Client: Which surface does this minibinder cover on its target, the sulfurtransferase complex subunit TusC from Rheinheimera?

Target: MRRAVIIQQHSAWSSSAAREAQDLALALAAAEHQVTLLYRGASVTQLLPLAQPLILKDFTVTQKLFALYDIEQVAVCQQAMAEFQLSANRLRLTVDVLDEPAQRALLDLADFVVVI

Starting binder: SPKNILRKTYTRDDYRVKIYSNEEGMVTILLLDIEGLDEDDKDINLPLIIALDFYLSSSKSEIKKTIDKLAKYVDDEDIIDDIKEEYLN

Predicted structure:
Amino acid sequence: MRRAVIIQQHSAWSSSAAREAQDLALALAAAEHQVTLLYRGASVTQLLPLAQPLILKDFTVTQKLFALYDIEQVAVCQQAMAEFQLSANRLRLTVDVLDEPAQRALLDLADFVVVI
Amino acid sequence: SPKNILRKTYTRDDYRVKIYSNEEGMVTILLLDIEGLDEDDKDINLPLIIALDFYLSSSKSEIKKTIDKLAKYVDDEDIIDDIKEEYLN
């Protein structure tokens, strides 16, 4: 059993990166990895409620699959949450809010890290 | 992680545009729905219409493409013109 951390940096509308990160997370979990998704920077906006939910329906449906695939952890950068004025209890997913030392500890324990 | 700093806010009757940038030269633009905004505790997790980001180092063609995506949702041409003047000139 290997620990994988996928770090995301971009919004869902900017490129295919956010979609690819979600697909990779599910693929690694299906291959019996312990997967953590770590949202940094602008990627925390991927978790906001949407005014027009049909625009990104496939993207948000994939996020609902995280629990089904036993994604180990969904974590967000505390600084990014503060910078974009987001509260964890108003996001579409339950997340762990990690400060810089907690993020470093997470990454130190990972067998591999992918930055998307 | 590079720190994202709020640079500009535009507010209209039913939406808000927030523009951030960081030390890597990434610009992030949030378009937020504020229709029915509760005055008591608002700005936290407003519903998102669209969120866009680009690097200042990207080609002008790619930056314009990103701003044109925003223009499909923002009906005030003065806002779009200001953003284009800032990032395409």
């Amino acid at each position: 059993m290997r620990r994988a951390v996928i770090i995301q940096q971009h919004s869902a509308w900017s490129s295919s990166a956010a979609r690819e990160a979600q697909d990779l997370a599910l693929a690694l979990a299906a291959a019996e990895h312990q997967v953590t998704l770590l949202y940094r920077g602008a990627s925390v906006t991927q978790l906001l409620p949407l005014a027009q939910p049909l625009i990104l329906k496939d993207f948000t449906v994939t996020q609902k699959l995280f629990a089904l695939y036993d994604i180990e952890q969904v974590a967000v950068c505390q600084q990014a949450m503060a910078e974009f004025q987001l509260s964890a209890n108003r996001l579409r997913l339950t997340v762990d809010v990690l400060d810089e030392p907690a993020q470093r500890a997470l990454l130190d324990l990972a067998d591999f890290v992918v930055v998307i | 992680s590079p720190k994202n700093i709020l640079r500009k806010t535009y507010t209209r009757d039913d939406y808000r545009v927030k523009i951030y940038s960081n030390e890597e030269g990434m610009v992030t633009i949030l378009l937020l729905d504020i229709e029915g905004l509760d005055e008591d505790d608002k700005d936290i997790n407003l519903p998102l219409i669209i969120a866009l980001d680009f690097y200042l180092s990207s080609s002008k063609s790619e930056i314009k493409k990103t701003i044109d995506k925003l223009a499909k949702y923002v009906d005030d041409e003065d806002i779009i013109d200001d953003i284009k003047e800032e990032y395409l000139n």

Consultant: It covers the target's H10 to S14 loop, its L48 to Q52 loop, and the stretch from E83 to R90, along with nearby helical residues such as T45. All structures and outcomes here are model predictions, untested by experiment.

Client: What happens with Y20I and L48N in the binder?

Consultant: The pair is predicted to be strongly deleterious. Binder Y20 rests against target F84, while binder L48 touches target W13, L48 and L50 and forms backbone hydrogen bonds with P49 and A51. The mutant has no reliable placement. A polar asparagine may suit that greasy patch poorly, but the mutations' effects cannot be separated.

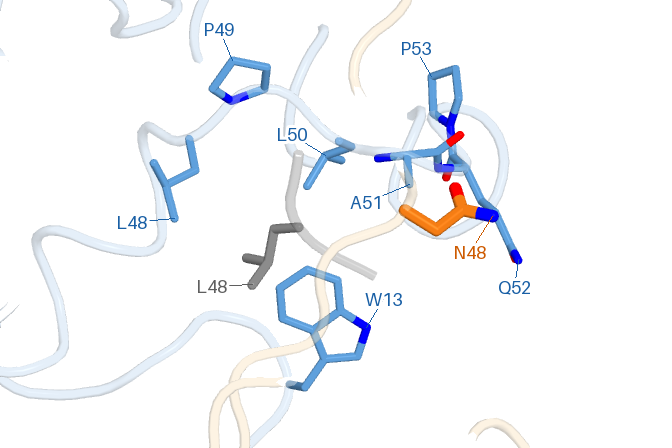
L48N overlaid on the earlier pose near target W13, L48 and L50, with the old side chain gray, the new one orange and target residues blue. Here and below, any dashes link polar atoms that lie close in one sampled model; the text counts only contacts that most of the models share.

Client: And V17I?

Consultant: It is computed to be favorable and becomes the best design so far. Neither side chain at this strand position keeps contact with the target, and binder D53 loses a hydrogen bond to target H10, so the contacts do not explain the gain.

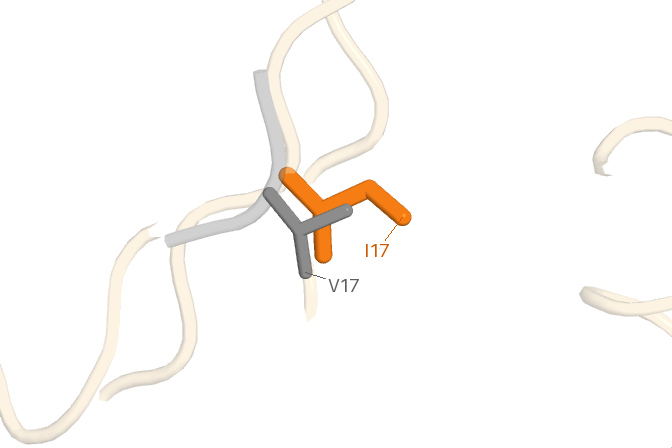
V17I, with no target residue close enough to draw.

Client: With I17 in place, what about K18H?

Consultant: That is predicted to be neutral and is not kept. The binder's lysine hydrogen-bonds to target Q85, which the shorter histidine only grazes. That bond seems dispensable, although contacts gained elsewhere with target T45 and H10 could compensate.

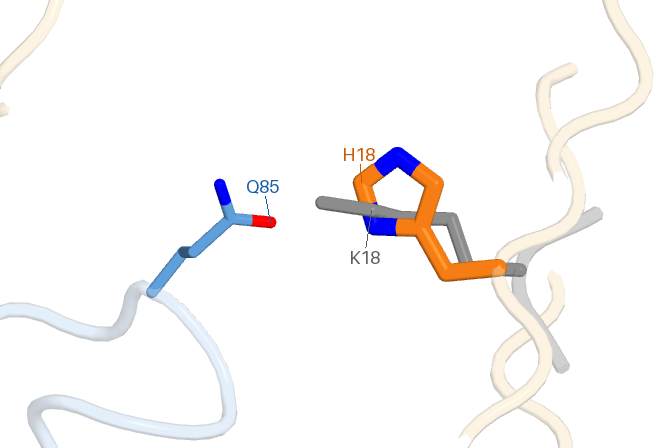
K18H beside target Q85.

Client: How does S1D with N45T fare?

Consultant: It is computed to be highly unfavorable, with no dependable pose. Binder S1 hardly reaches the target, but N45 lies against target L48, L86, S87 and R90 and hydrogen-bonds to the backbone of the last two. A shorter, branched threonine plausibly cannot do the same, though S1D may contribute.

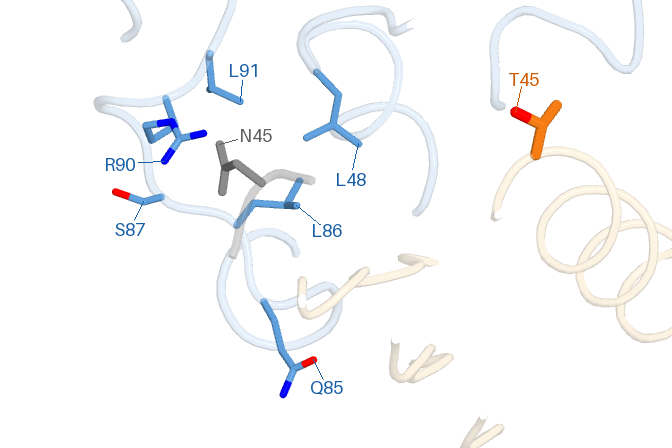
N45T overlaid on the earlier pose near target L48, L86, S87 and R90.

Client: What about L48F with Y55L?

Consultant: The predicted effect is neutral, so neither is kept. Binder F48 trades target W13 for T45 and L86, keeping the backbone bond to A51 but losing the one to P49. Binder L55 gives up the tyrosine's contact with target H10, while the binder's N-terminus gains hydrogen bonds. The patch around binder position 48 apparently accepts a larger hydrophobic group.

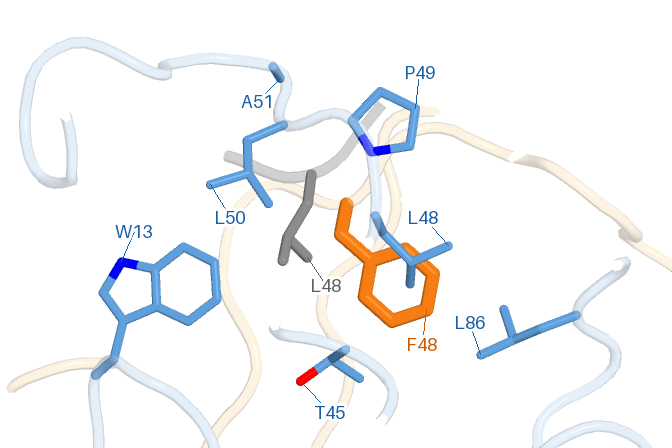
L48F among target W13, T45, L48 and L86.

Client: And D43Q?

Consultant: This too is predicted to be neutral and is left behind. The binder's loop aspartate only brushes target Q85, and glutamine makes no lasting contact, so the charge seems to matter little.

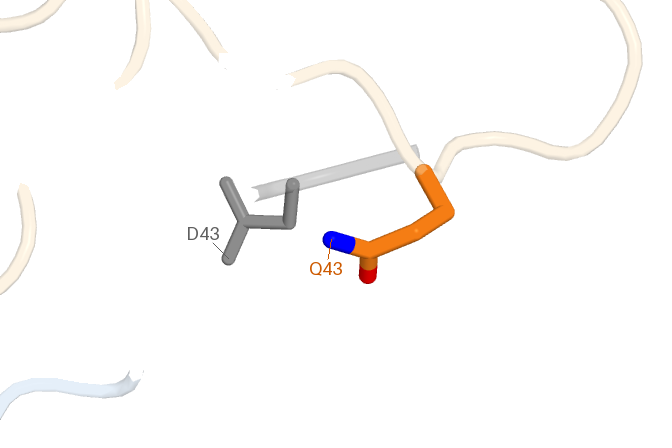
D43Q with the old binder overlaid on the new pose and no target residue close enough to draw.

Client: What do Y20F and L52M do together?

Consultant: They are predicted to be beneficial, and both enter the best design so far. Binder F20 still meets target F84, and M52, like the leucine, lies against target W13. Nearby, binder A51 swaps packing on W13 for a backbone hydrogen bond with it, and binder D53 gains side-chain bonds to target H10 and S14. This mutant alone cannot apportion the credit.

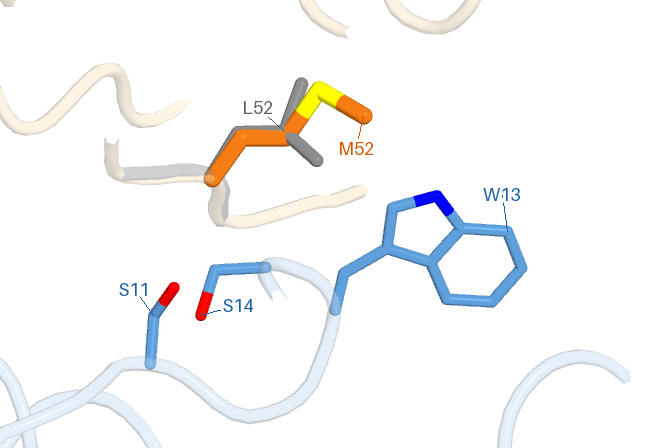
L52M beside target S11, W13 and S14.

Client: What if F20Y puts the tyrosine back?

Consultant: That is computed to be unfavorable, so F20 stays. Both rings contact target F84, and only a hydroxyl distinguishes them. This isolates a preference for phenylalanine, perhaps because a polar group is costly beside the target's nonpolar ring.

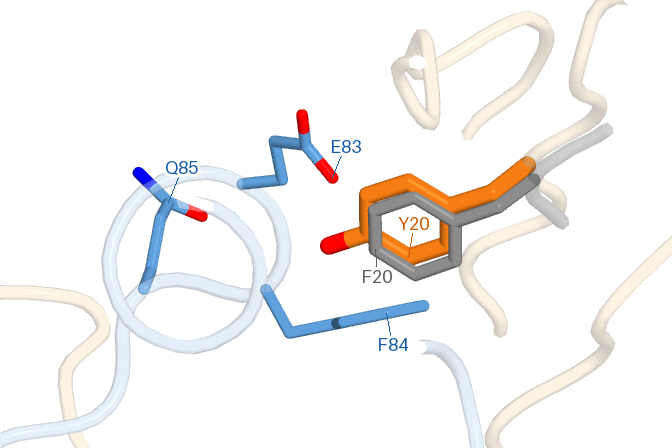
F20Y beside target E83, F84 and Q85.

Client: And E23D?

Consultant: It is predicted to be neutral and is not adopted. This binder loop position has no persistent target contact with either acid, so shortening it probably changes little.

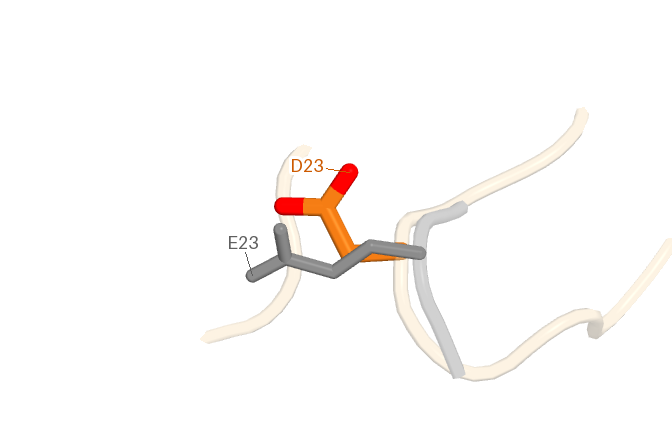
E23D, with no target residue close enough to draw.

Client: How about K18N with L46P?

Consultant: The prediction is again neutral, and neither carries forward. Binder N18 loses the lysine's hydrogen bond to target Q85, supporting the idea that it is optional. Proline removes only the binder leucine's glancing contact with target L48 and P49.

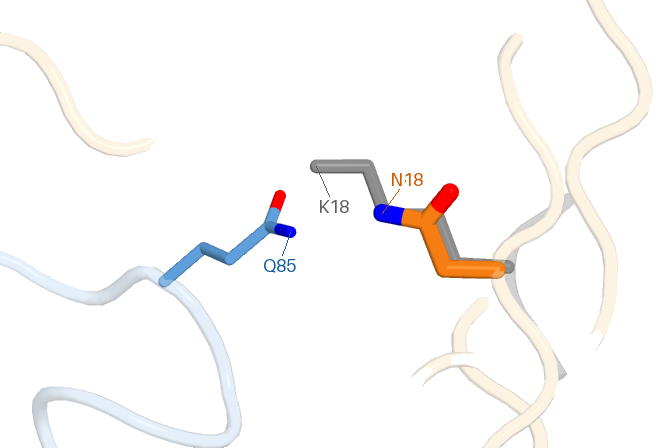
K18N beside target Q85.

Client: What about L30Q with M52T?

Consultant: Together they are predicted to be severely deleterious. Binder Q30 still touches target T45, but T52 scarcely reaches target W13, and binder A51 and D53 lose backbone bonds to that loop. Threonine may be too small to cover the tryptophan, although placing a polar glutamine where leucine sat could also hurt.

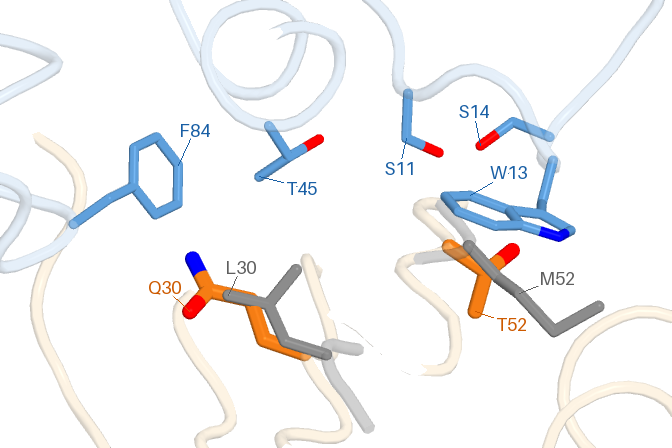
M52T and L30Q with target S11, W13, S14, T45 and F84.

Client: And P47G?

Consultant: That is computed to be unfavorable. The binder's proline sits against target A51, which glycine hardly touches. Binder N45 also loses contact with target L48 and S87, suggesting that the rigid proline holds this loop in position.

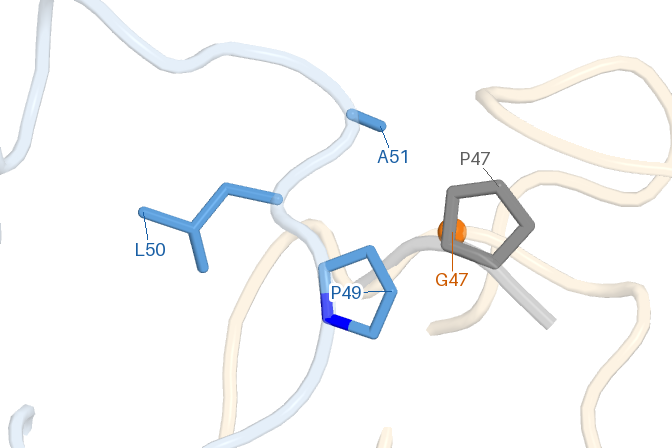
P47G beside target P49, L50 and A51.

Client: What does D53A do?

Consultant: It is predicted to be strongly deleterious, leaving no trustworthy pose. Binder D53 hydrogen-bonds to target H10, S11 and S14, including the backbone of S11. Alanine has no carboxylate to accept such bonds, and since this mutation stands alone, it points to D53 as an anchor.

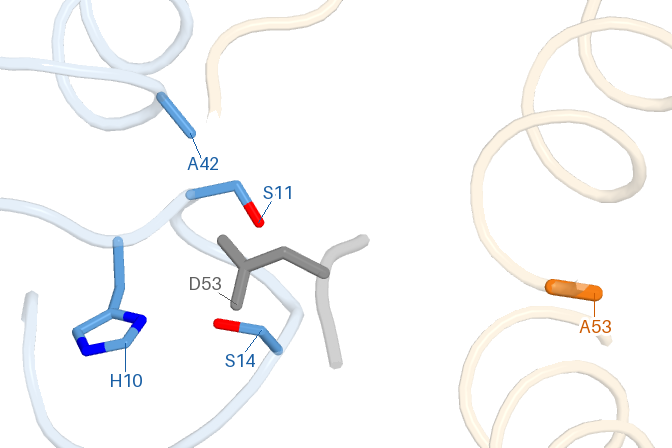
D53A overlaid on the earlier pose near target H10, S11 and S14.

Client: And N4A with I44D?

Consultant: The pair is computed to be unfavorable. Binder A4 keeps the backbone bond to target E83 and the packing against E83 and F84, but loses the asparagine's side-chain bond. Binder D44 now contacts target S87, which isoleucine only skimmed, and binder D53 loses its bond to target H10. Either mutation could be responsible.

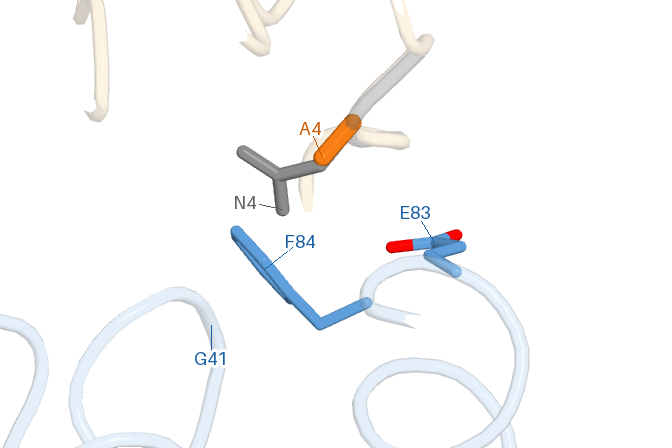
N4A beside target G41, E83 and F84.

Client: How does M52L with K69M fare?

Consultant: It is predicted to be neutral, so the best design so far stands. Leucine covers target W13 as methionine does, though binder D53 loses side-chain bonds to target H10 and S14. Binder M69 drops the lysine's faint contact with W13. Unless the mutations offset each other, either hydrophobic residue serves at binder position 52.

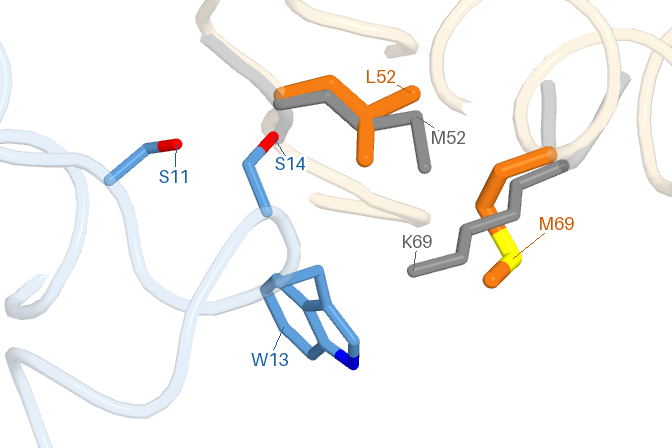
M52L and K69M with target S11, W13 and S14.

Client: What about L6F with I49H?

Consultant: That combination is predicted to be deleterious. Binder H49 packs against target A51 and I55, more than isoleucine does, while F6 loses the leucine's slight contact with target Q85. Binder K3 and N4 lose contacts around target E83 and F84. The bulkier F6 may disturb that region, but its role is not isolated.

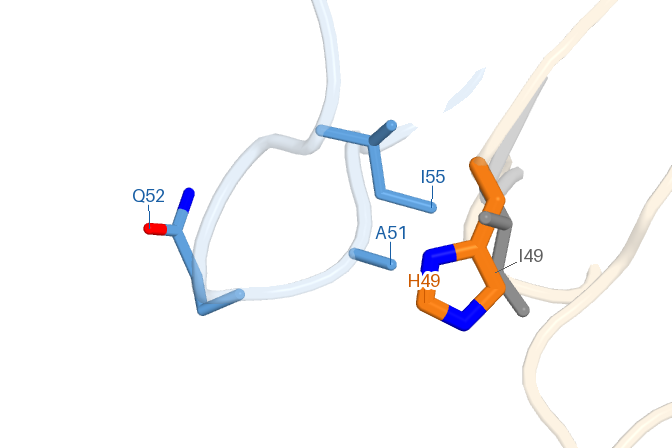
I49H beside target A51, Q52 and I55.

Client: Which design comes out best overall?

Consultant: The one carrying V17I, Y20F and L52M, which is computed to be favorable against the start and has a confidently modelled interface.

Final binder: SPKNILRKTYTRDDYRIKIFSNEEGMVTILLLDIEGLDEDDKDINLPLIIAMDFYLSSSKSEIKKTIDKLAKYVDDEDIIDDIKEEYLN

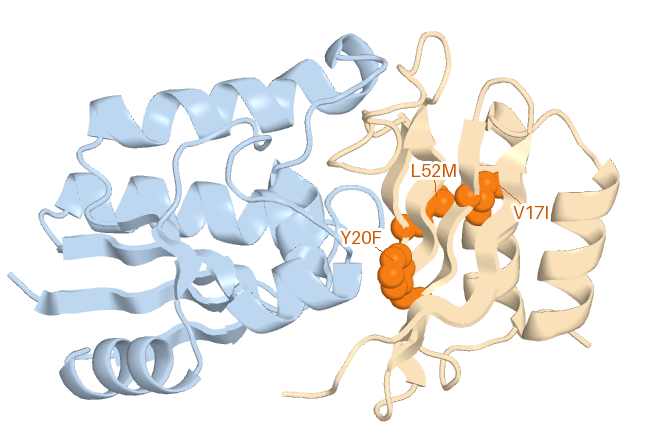
The final complex, with the target pale blue, the binder pale orange and side chains that differ from the start as orange spheres.

Client: So what does this target want from a binder?

Consultant: The predictions favor aspartate at binder position 53 to hydrogen-bond with target H10, S11 and S14, and phenylalanine at 20 against target F84. They favor proline at 47, apparently to steady the loop, and isoleucine at 17 for reasons the contacts leave open.

Paired mutations give less certain support to methionine or leucine at binder position 52 over target W13, a hydrophobic residue at 48, asparagine at 45 for the backbone of target S87 and R90, and asparagine at 4 for target E83. Binder positions 18, 23 and 43 look tolerant.

The predictions argue against removing the binder's D53 carboxylate, adding a hydroxyl to F20 or loosening P47 and, more tentatively, against polar replacements at binder positions 30, 48 and 52.